The target is an AAA+ ATPase domain-containing protein from the Patescibacteria group.

Target sequence: MKLVILRGLPGCGKSTIAEELSNKLNSQVIYGDSFKREFMIANSDFKNEEVYLYSYDKITEEIERYFDQKEKLVVVDELFDNKEFVGRVKSFCKESNIEIFWFYIQRDFEKLLETEHQRERKIKNTIEDFKSLQNSLDKIKNEEEVFVDNNNDIKDSVEFILKNLENKL

Starting minibinder sequence: SPNRKMTQEEKINIHQIVHKEFRKKVRAGELTEEQRLDWLYEGVKEQGEKLQAKGVSVTEEDIKKLATIILKFHYLTGS

In silico complex, binder last:
């Protein structure tokens, strides 16, 4: 099995790229946010950390399930900003002889902020949150990680990823 | 007589439908922060009425809870 991981900041376009890739590759997709939604609906009182920890467990379970089902290719849409979770995924894939193709989807902070808040105070706080999250992402080193500029037409980003995968599948 | 409660799957479906439209409105700059929870409440209420027509019990507390969860989800995931 091969695992295509799309990681990056919220609003960078990961889920849209994952959908387009899955259509072109005829692959399954694991959407990390689906598990966060599931947990939040099932639990009326929670800490944000608990939502993420639940999603990490569920993503890992789905990777294992698809591997057991003999799926050839799975796309994963998640932040991958947690070193322990990234380590768990890498360890399972190594033990299972699963190839991982890492894609870091990038978009300018200005574009990430355009759709959220127009008030100066809110925009300022969001920028600090994005900077902190980007630092967490950048501290994680993945072998042969491909950086994808998603500041233009999303179709260009999808084609760039497809061409990159064509040389490695 | 009291009808069955919403299933987890029904709640997820309402969440997905309402959040999708909410995100469009926010991205279009059509909702201030002060308007967001009330807008979500009305959207969830509308979807809840469709389930009530099928004999599902959907209370005002259910609607308020789902609307709050959608707002929290939006901020948590940045979506």
């Amino acid at each position: 099995m091969k695992l295509v991981i799309l990681r990056g900041l919220p609003g960078c376009g990961k889920s849209t790229i994952a959908e387009e890739l899955s259509n072109k590759l005829n692959s399954q997709v694991i959407y990390g946010d689906s598990f966060k939604r599931e947990f939040m609906i099932a639990n009326s009182d929670f800490k944000n950390e608990e939502v993420y920890l639940y999603s990490y467990d569920k993503i890992t379970e789905e990777i294992e399930r698809y591997f057991d089902q003999k799926e050839k290719l799975v796309v994963v849409d998640e932040l991958f900003d947690n070193k322990e979770f990234v380590g768990r995924v890498k360890s399972f894939c190594k033990e299972s002889n699963i190839e991982i193709f890492w894609f870091y989807i990038q978009r300018d902070f200005e574009k990430l902020l355009e759709t959220e808040h127009q008030r100066e105070r809110k925009i300022k706080n969001t920028i600090e949150d994005f900077k902190s999250l980007q630092n967490s992402l950048d501290k994680i080193k993945n072998e042969e990680e491909v950086f994808v500029d998603n500041n233009n037409d999303i179709k260009d980003s999808v084609e760039f990823i497809l061409k990159n995968l064509e040389n490695k599948l | 007589s009291p009808n069955r409660k919403m299933t987890q799957e029904e709640k997820i479906n309402i969440h997905q439908i309402v959040h999708k439209e909410f995100r469009k409105k926010v991205r279009a700059g059509e909702l201030t922060e002060e308007q967001r929870l009330d807008w979500l409440y009305e959207g969830v209420k509308e979807q809840g009425e469709k389930l009530q027509a099928k004999g599902v019990s959907v209370t005002e507390e259910d609607i308020k809870k789902l609307a709050t969860i959608i707002l929290k989800f939006h901020y948590l995931t940045g979506s």

Nothing here has been measured: the structures and all changes in binding are computed predictions.

Problem. The starting design is the first baseline, the best design so far. Its Gln8, in helix 1, hydrogen-bonds to the backbone of target Glu38 and touches Ile41. In helix 3, Leu76 lies against target Met40, Asn48, Val51 and Tyr52, and Thr77 against target Asp33. What does Q8V+L76D+T77L do?

Solution. The variant is predicted to bind much more weakly, with no reliable placement on the target. Valine cannot make Gln8's side-chain hydrogen bond, and aspartate brings charge to a largely nonpolar patch; either could be costly.

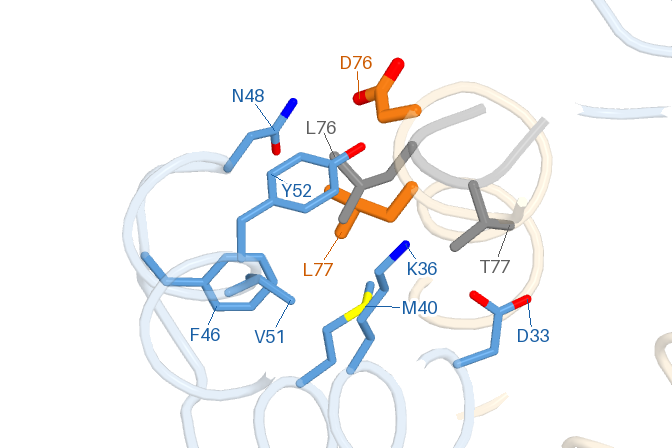
T77L and L76D near target Asp33, Met40, Val51 and Tyr52, with old side chains gray, new ones orange and target residues blue. Dashes in these pictures mark polar contacts in a single prediction; the text counts only contacts that most of the models share.

Problem. Binder Val26, in helix 1, grazes target Thr115 and Glu116, while Arg36, in helix 2, grazes Glu116. What follows from V26A+R36A?

Solution. Predicted binding is essentially unchanged, and the baseline stays. The binder shifts, bringing both alanines and its Phe22 against target Ile123. The old contacts may be dispensable, or offset by the new ones.

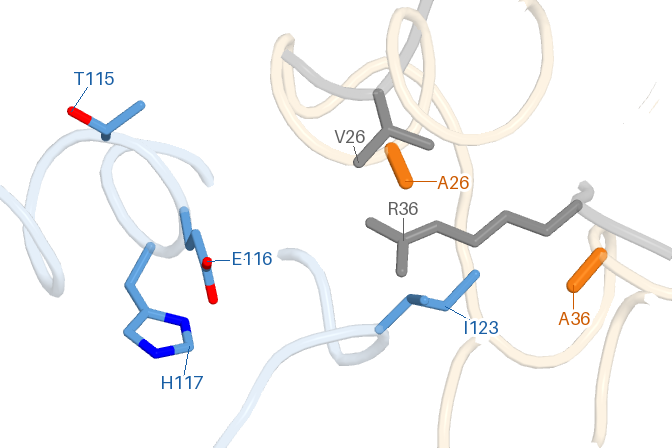
V26A and R36A with target Thr115, Glu116, His117 and Ile123.

Problem. Along binder helix 1, Gln8 and Ile12 meet target Ile41, and Gln16 meets target Arg37. How does Q8W+I12Y+Q16W fare?

Solution. It is predicted to weaken binding severely, and the binder's position becomes uncertain. Bulky rings along one helical face probably crowd the target helix.

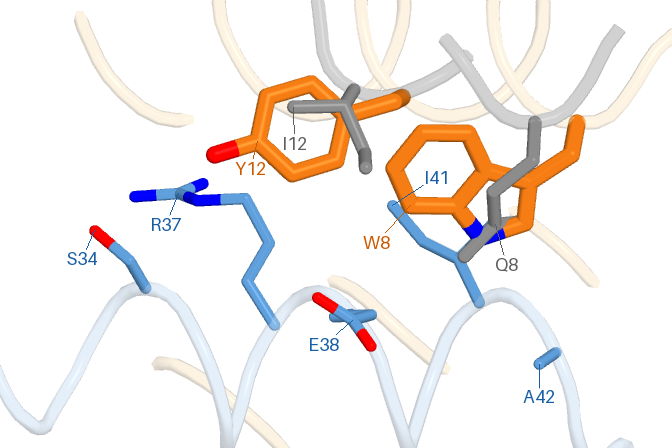
Q8W and I12Y beside target Arg37, Glu38 and Ile41.

Problem. In binder helix 3, Lys72 brushes target Met40 and Phe46, and Thr77 contacts target Asp33. What about K72P+T77S?

Solution. Much weaker binding is predicted, without a dependable arrangement of the complex. Proline lacks the backbone NH that a helix needs, so it may distort the segment carrying binder Phe73 and Leu76, though serine's share is unknown.

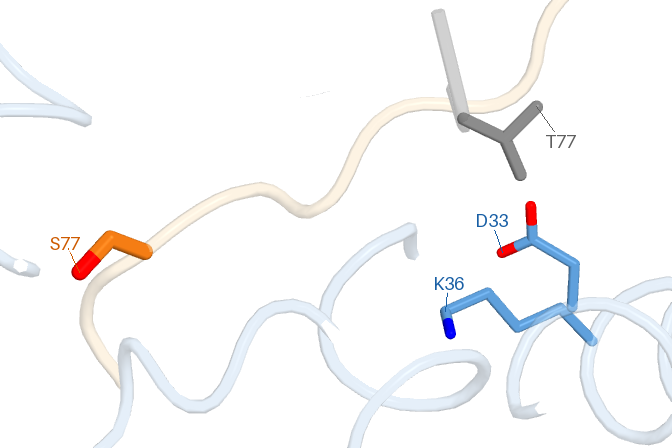
T77S near target Asp33 and Lys36, with the variant overlaid on the earlier design's pose.

Problem. Binder Arg27, in helix 1, rests against target Thr115, and His74, in helix 3, skims target Glu116. What is the effect of R27K+H74W?

Solution. This variant is predicted to bind more tightly and becomes the baseline. Lys27 only brushes target Thr115, but Trp74 lies against target Arg119, and binder Ser79 gains a hydrogen bond to target Asp33. A broad aromatic ring suits an arginine neighbor, which may help, although neither substitution is tested alone.

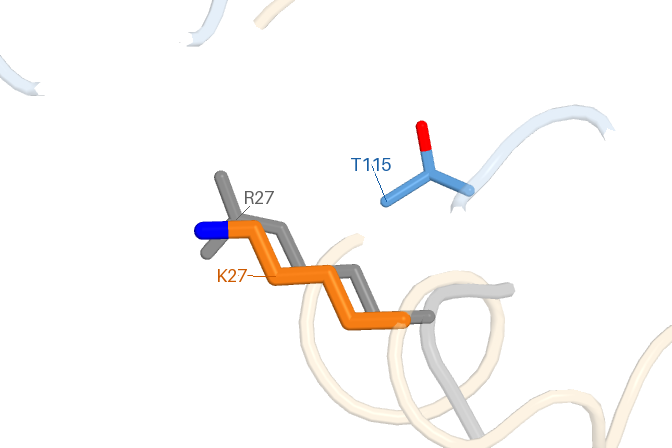
R27K next to target Thr115.

Problem. Binder Gln8 still bonds to the backbone of target Glu38, whereas Leu31, in a loop, has no lasting target contact. Where does Q8K+L31R lead?

Solution. The pair is predicted to weaken binding and is dropped. The binder shifts, Lys8 forms a salt bridge with target Glu38, and Arg31 grazes target Glu120. An exposed salt bridge may be poor compensation for Gln8's backbone bond and its contact with target Ile41.

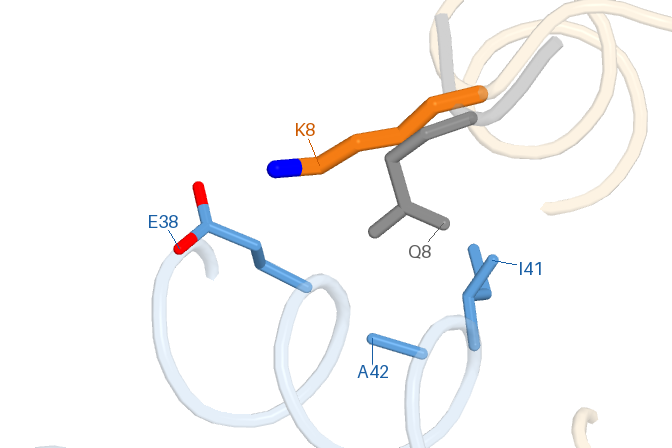
Q8K with target Glu38, Ile41 and Ala42.

Problem. Binder Ile12 touches target Ile41, Lys27 brushes Thr115, and Ile69, in helix 3, covers Met40 and Ile41. What happens with I12R+K27R+I69R?

Solution. The variant is predicted to bind far more weakly, and no trustworthy complex emerges. Arg27 merely restores the starting residue, so suspicion falls on the long, charged side chains introduced at the nonpolar patch around target Ile41.

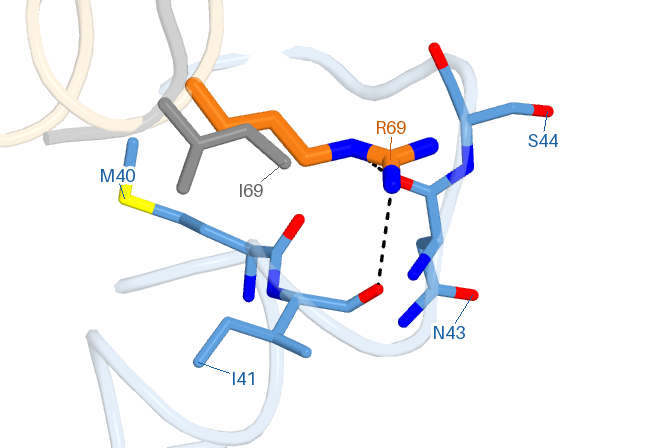
I69R near target Met40, Ile41 and Ser44.

Problem. Binder Lys11, in helix 1, leans on target Ile41. Leu76 contacts target Asn48, Val51 and Tyr52, and its backbone hydrogen-bonds to Tyr52. What does K11R+L76I bring?

Solution. A large weakening of binding is predicted. Arg11 keeps its contact; Ile76 keeps the backbone bond and touches target Met40 but loses Val51. Binder Lys72 settles against target Met40 and Phe46, while Gln8 lets go of Glu38 and Ile41. Even chemically similar replacements may disturb how the helices sit.

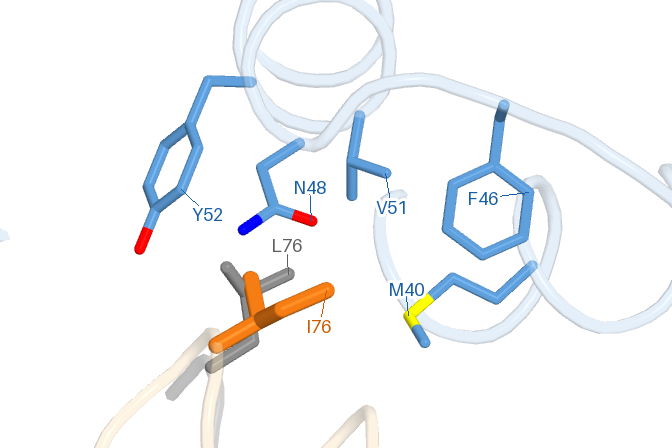
L76I among target Met40, Asn48, Val51 and Tyr52.

Problem. Binder Tyr75, in helix 3, lies against target Arg119, and Leu76 occupies the site by target Val51 and Tyr52. How does Y75K+L76F compare?

Solution. It is predicted to bind more weakly than the baseline. Lys75 makes no lasting contact. Phe76 keeps leucine's neighbors and reaches target Lys36 and Met40, but the backbone bond to Tyr52 disappears, perhaps because the ring displaces the main chain.

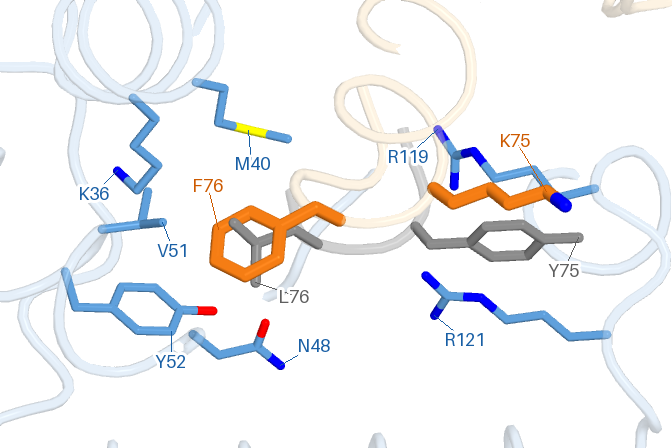
L76F and Y75K with target Lys36, Met40, Tyr52 and Arg119.

Problem. Binder Phe73, in helix 3, spans target Asp33, Lys36, Arg37 and Met40, a turn away from Leu76 at target Val51 and Tyr52. What comes of F73Q+L76D?

Solution. These substitutions are predicted to weaken binding sharply, leaving the docking unresolved. The likely cause is lost hydrophobic burial, since even lysine and arginine offer nonpolar stems for a ring to cover.

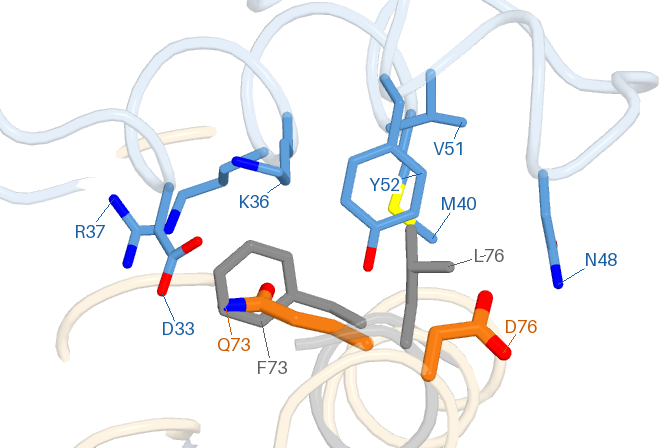
L76D and F73Q near target Lys36, Arg37, Met40 and Tyr52, with the variant overlaid on the earlier design's pose.

Problem. Binder His15, in helix 1, hydrogen-bonds to target Arg37 and touches Ile41. Lys72 grazes target Met40, and Leu76 meets Asn48, Val51 and Tyr52. What about H15Q+K72Y+L76W?

Solution. The prediction is much weaker binding, with no credible placement. Tryptophan may be too large for leucine's site, though losing the histidine ring or adding tyrosine could also matter.

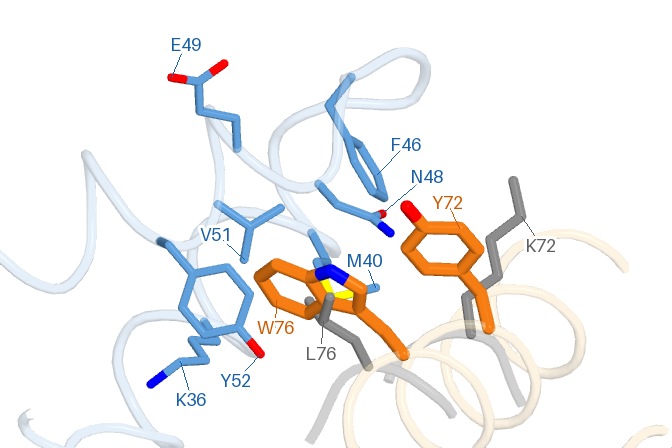
L76W and K72Y near target Met40, Phe46 and Tyr52, with the variant overlaid on the earlier design's pose.

Problem. Binder Lys11 touches target Ile41. Gly29, in a loop, skims target His117 and Gln118, and Arg36 skims Gln118 and Arg119. What does K11F+G29Y+R36Q do?

Solution. The variant is predicted to bind much more weakly. Phe11 retains target Ile41, and Gln36 has no stable contact. Tyr29 lies along target Gln118, Arg119 and Glu120, adding a backbone-to-backbone hydrogen bond with Gln118. Yet binder Gln8 again loses Glu38 and Ile41, suggesting that the new loop contacts cannot make up for a loosened helix 1.

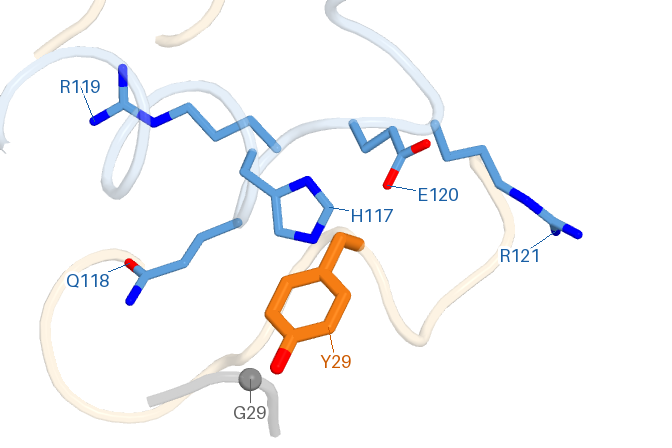
G29Y by target Gln118, Arg119 and Glu120, with the old binder overlaid on the new pose.

Problem. Binder Gln16 contacts target Arg37, Arg36 brushes target Gln118 and Arg119, and Tyr75 rests on Arg119. How does Q16I+R36M+Y75K fare?

Solution. It is predicted to strengthen binding, and all three substitutions enter the baseline. Ile16 stays against target Arg37, possibly covering its nonpolar stem better, while Met36 and Lys75 have no lasting target contacts. The contacts alone do not explain the gain. Because Y75K is tolerated here, L76F becomes the likelier liability in their earlier pairing.

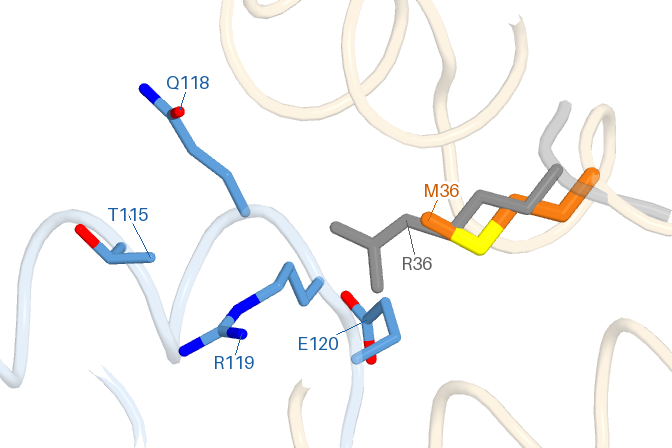
R36M with target Gln118, Arg119 and Glu120.

Problem. Binder Val26 now touches target Arg119. Lys65, in helix 3, grazes target Ser44, and the terminal Ser79 only grazes target Asp33. What follows from V26S+K65Y+S79N?

Solution. Weaker binding is predicted, so the baseline stands. Tyr65 hydrogen-bonds to the backbone of target Met40 and Ile41 and contacts Ile41 and Ser44. Asn79 bonds to target Asp33, and Ser26 just brushes Gln118 and Arg119. However, binder Gln8 loses touch with target Ile41 and Ala42, which may outweigh the added bonds.

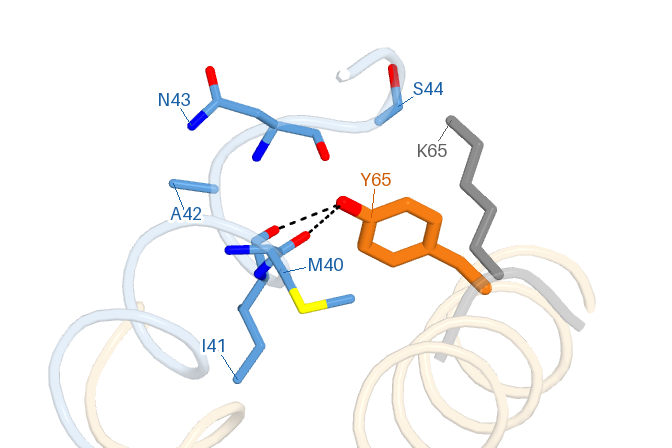
K65Y beside target Met40, Ile41 and Ser44.

Problem. Binder Ile69 sits against target Met40 and Ile41, and Lys72 lightly touches Met40. What is the effect of I69T+K72D?

Solution. The variant is predicted to bind more tightly and becomes the baseline. Thr69, branched like isoleucine but smaller, keeps the same partners, and Asp72 still only grazes target Met40. The contacts reveal no clear cause, and neither substitution can be credited alone.

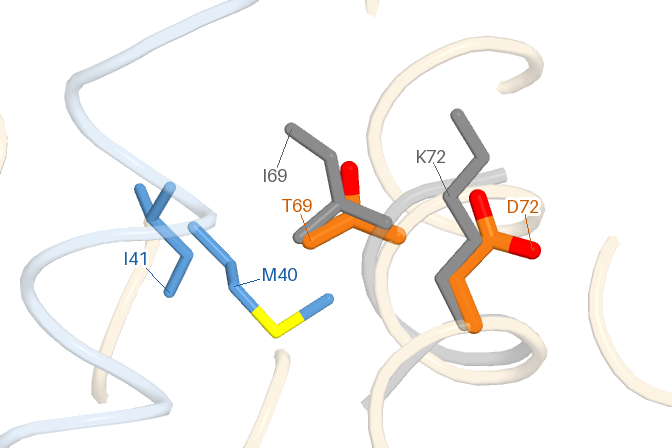
I69T and K72D with target Met40 and Ile41.

This last variant is the best overall. It carries Q16I+R27K+R36M+I69T+K72D+H74W+Y75K and is predicted to bind much more tightly than the starting design, with a confidently modelled interface.

Final sequence: SPNRKMTQEEKINIHIIVHKEFRKKVKAGELTEEQMLDWLYEGVKEQGEKLQAKGVSVTEEDIKKLATTILDFWKLTGS

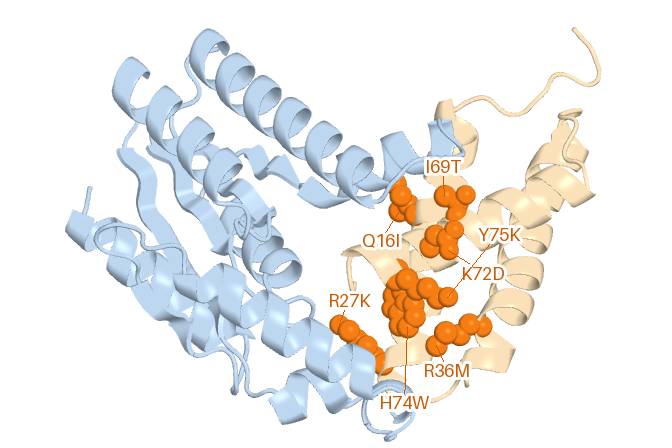
The final complex, with the target pale blue, the binder pale orange and side chains that differ from the start as orange spheres.

The predictions favor a binder whose helices 1 and 3 grip the target helix running from Asp33 to Ala42. On binder helix 1, they favor Gln8 bonded to the backbone of target Glu38, Lys11 and Ile12 against target Ile41, and His15 and Ile16 at target Arg37. Every variant that replaces Gln8 or loosens its contacts is predicted to bind more weakly.

On binder helix 3, they favor a compact side chain such as threonine at position 69, against target Met40 and Ile41, and aromatic Phe73 across target Asp33, Lys36, Arg37 and Met40. Position 76 appears to want leucine, nestled by target Val51 and Tyr52 with its backbone bond intact; variants carrying aspartate, isoleucine, phenylalanine or tryptophan there all fall behind, though always alongside other substitutions. At the edges, binder Trp74 ends up against target His117, while small, polar Thr77 and Ser79 meet target Asp33.

The predictions argue against proline within helix 3, clustered bulky rings on helix 1, arginine at binder positions 12 and 69, and extra contacts gained at the expense of Gln8's hold on the target.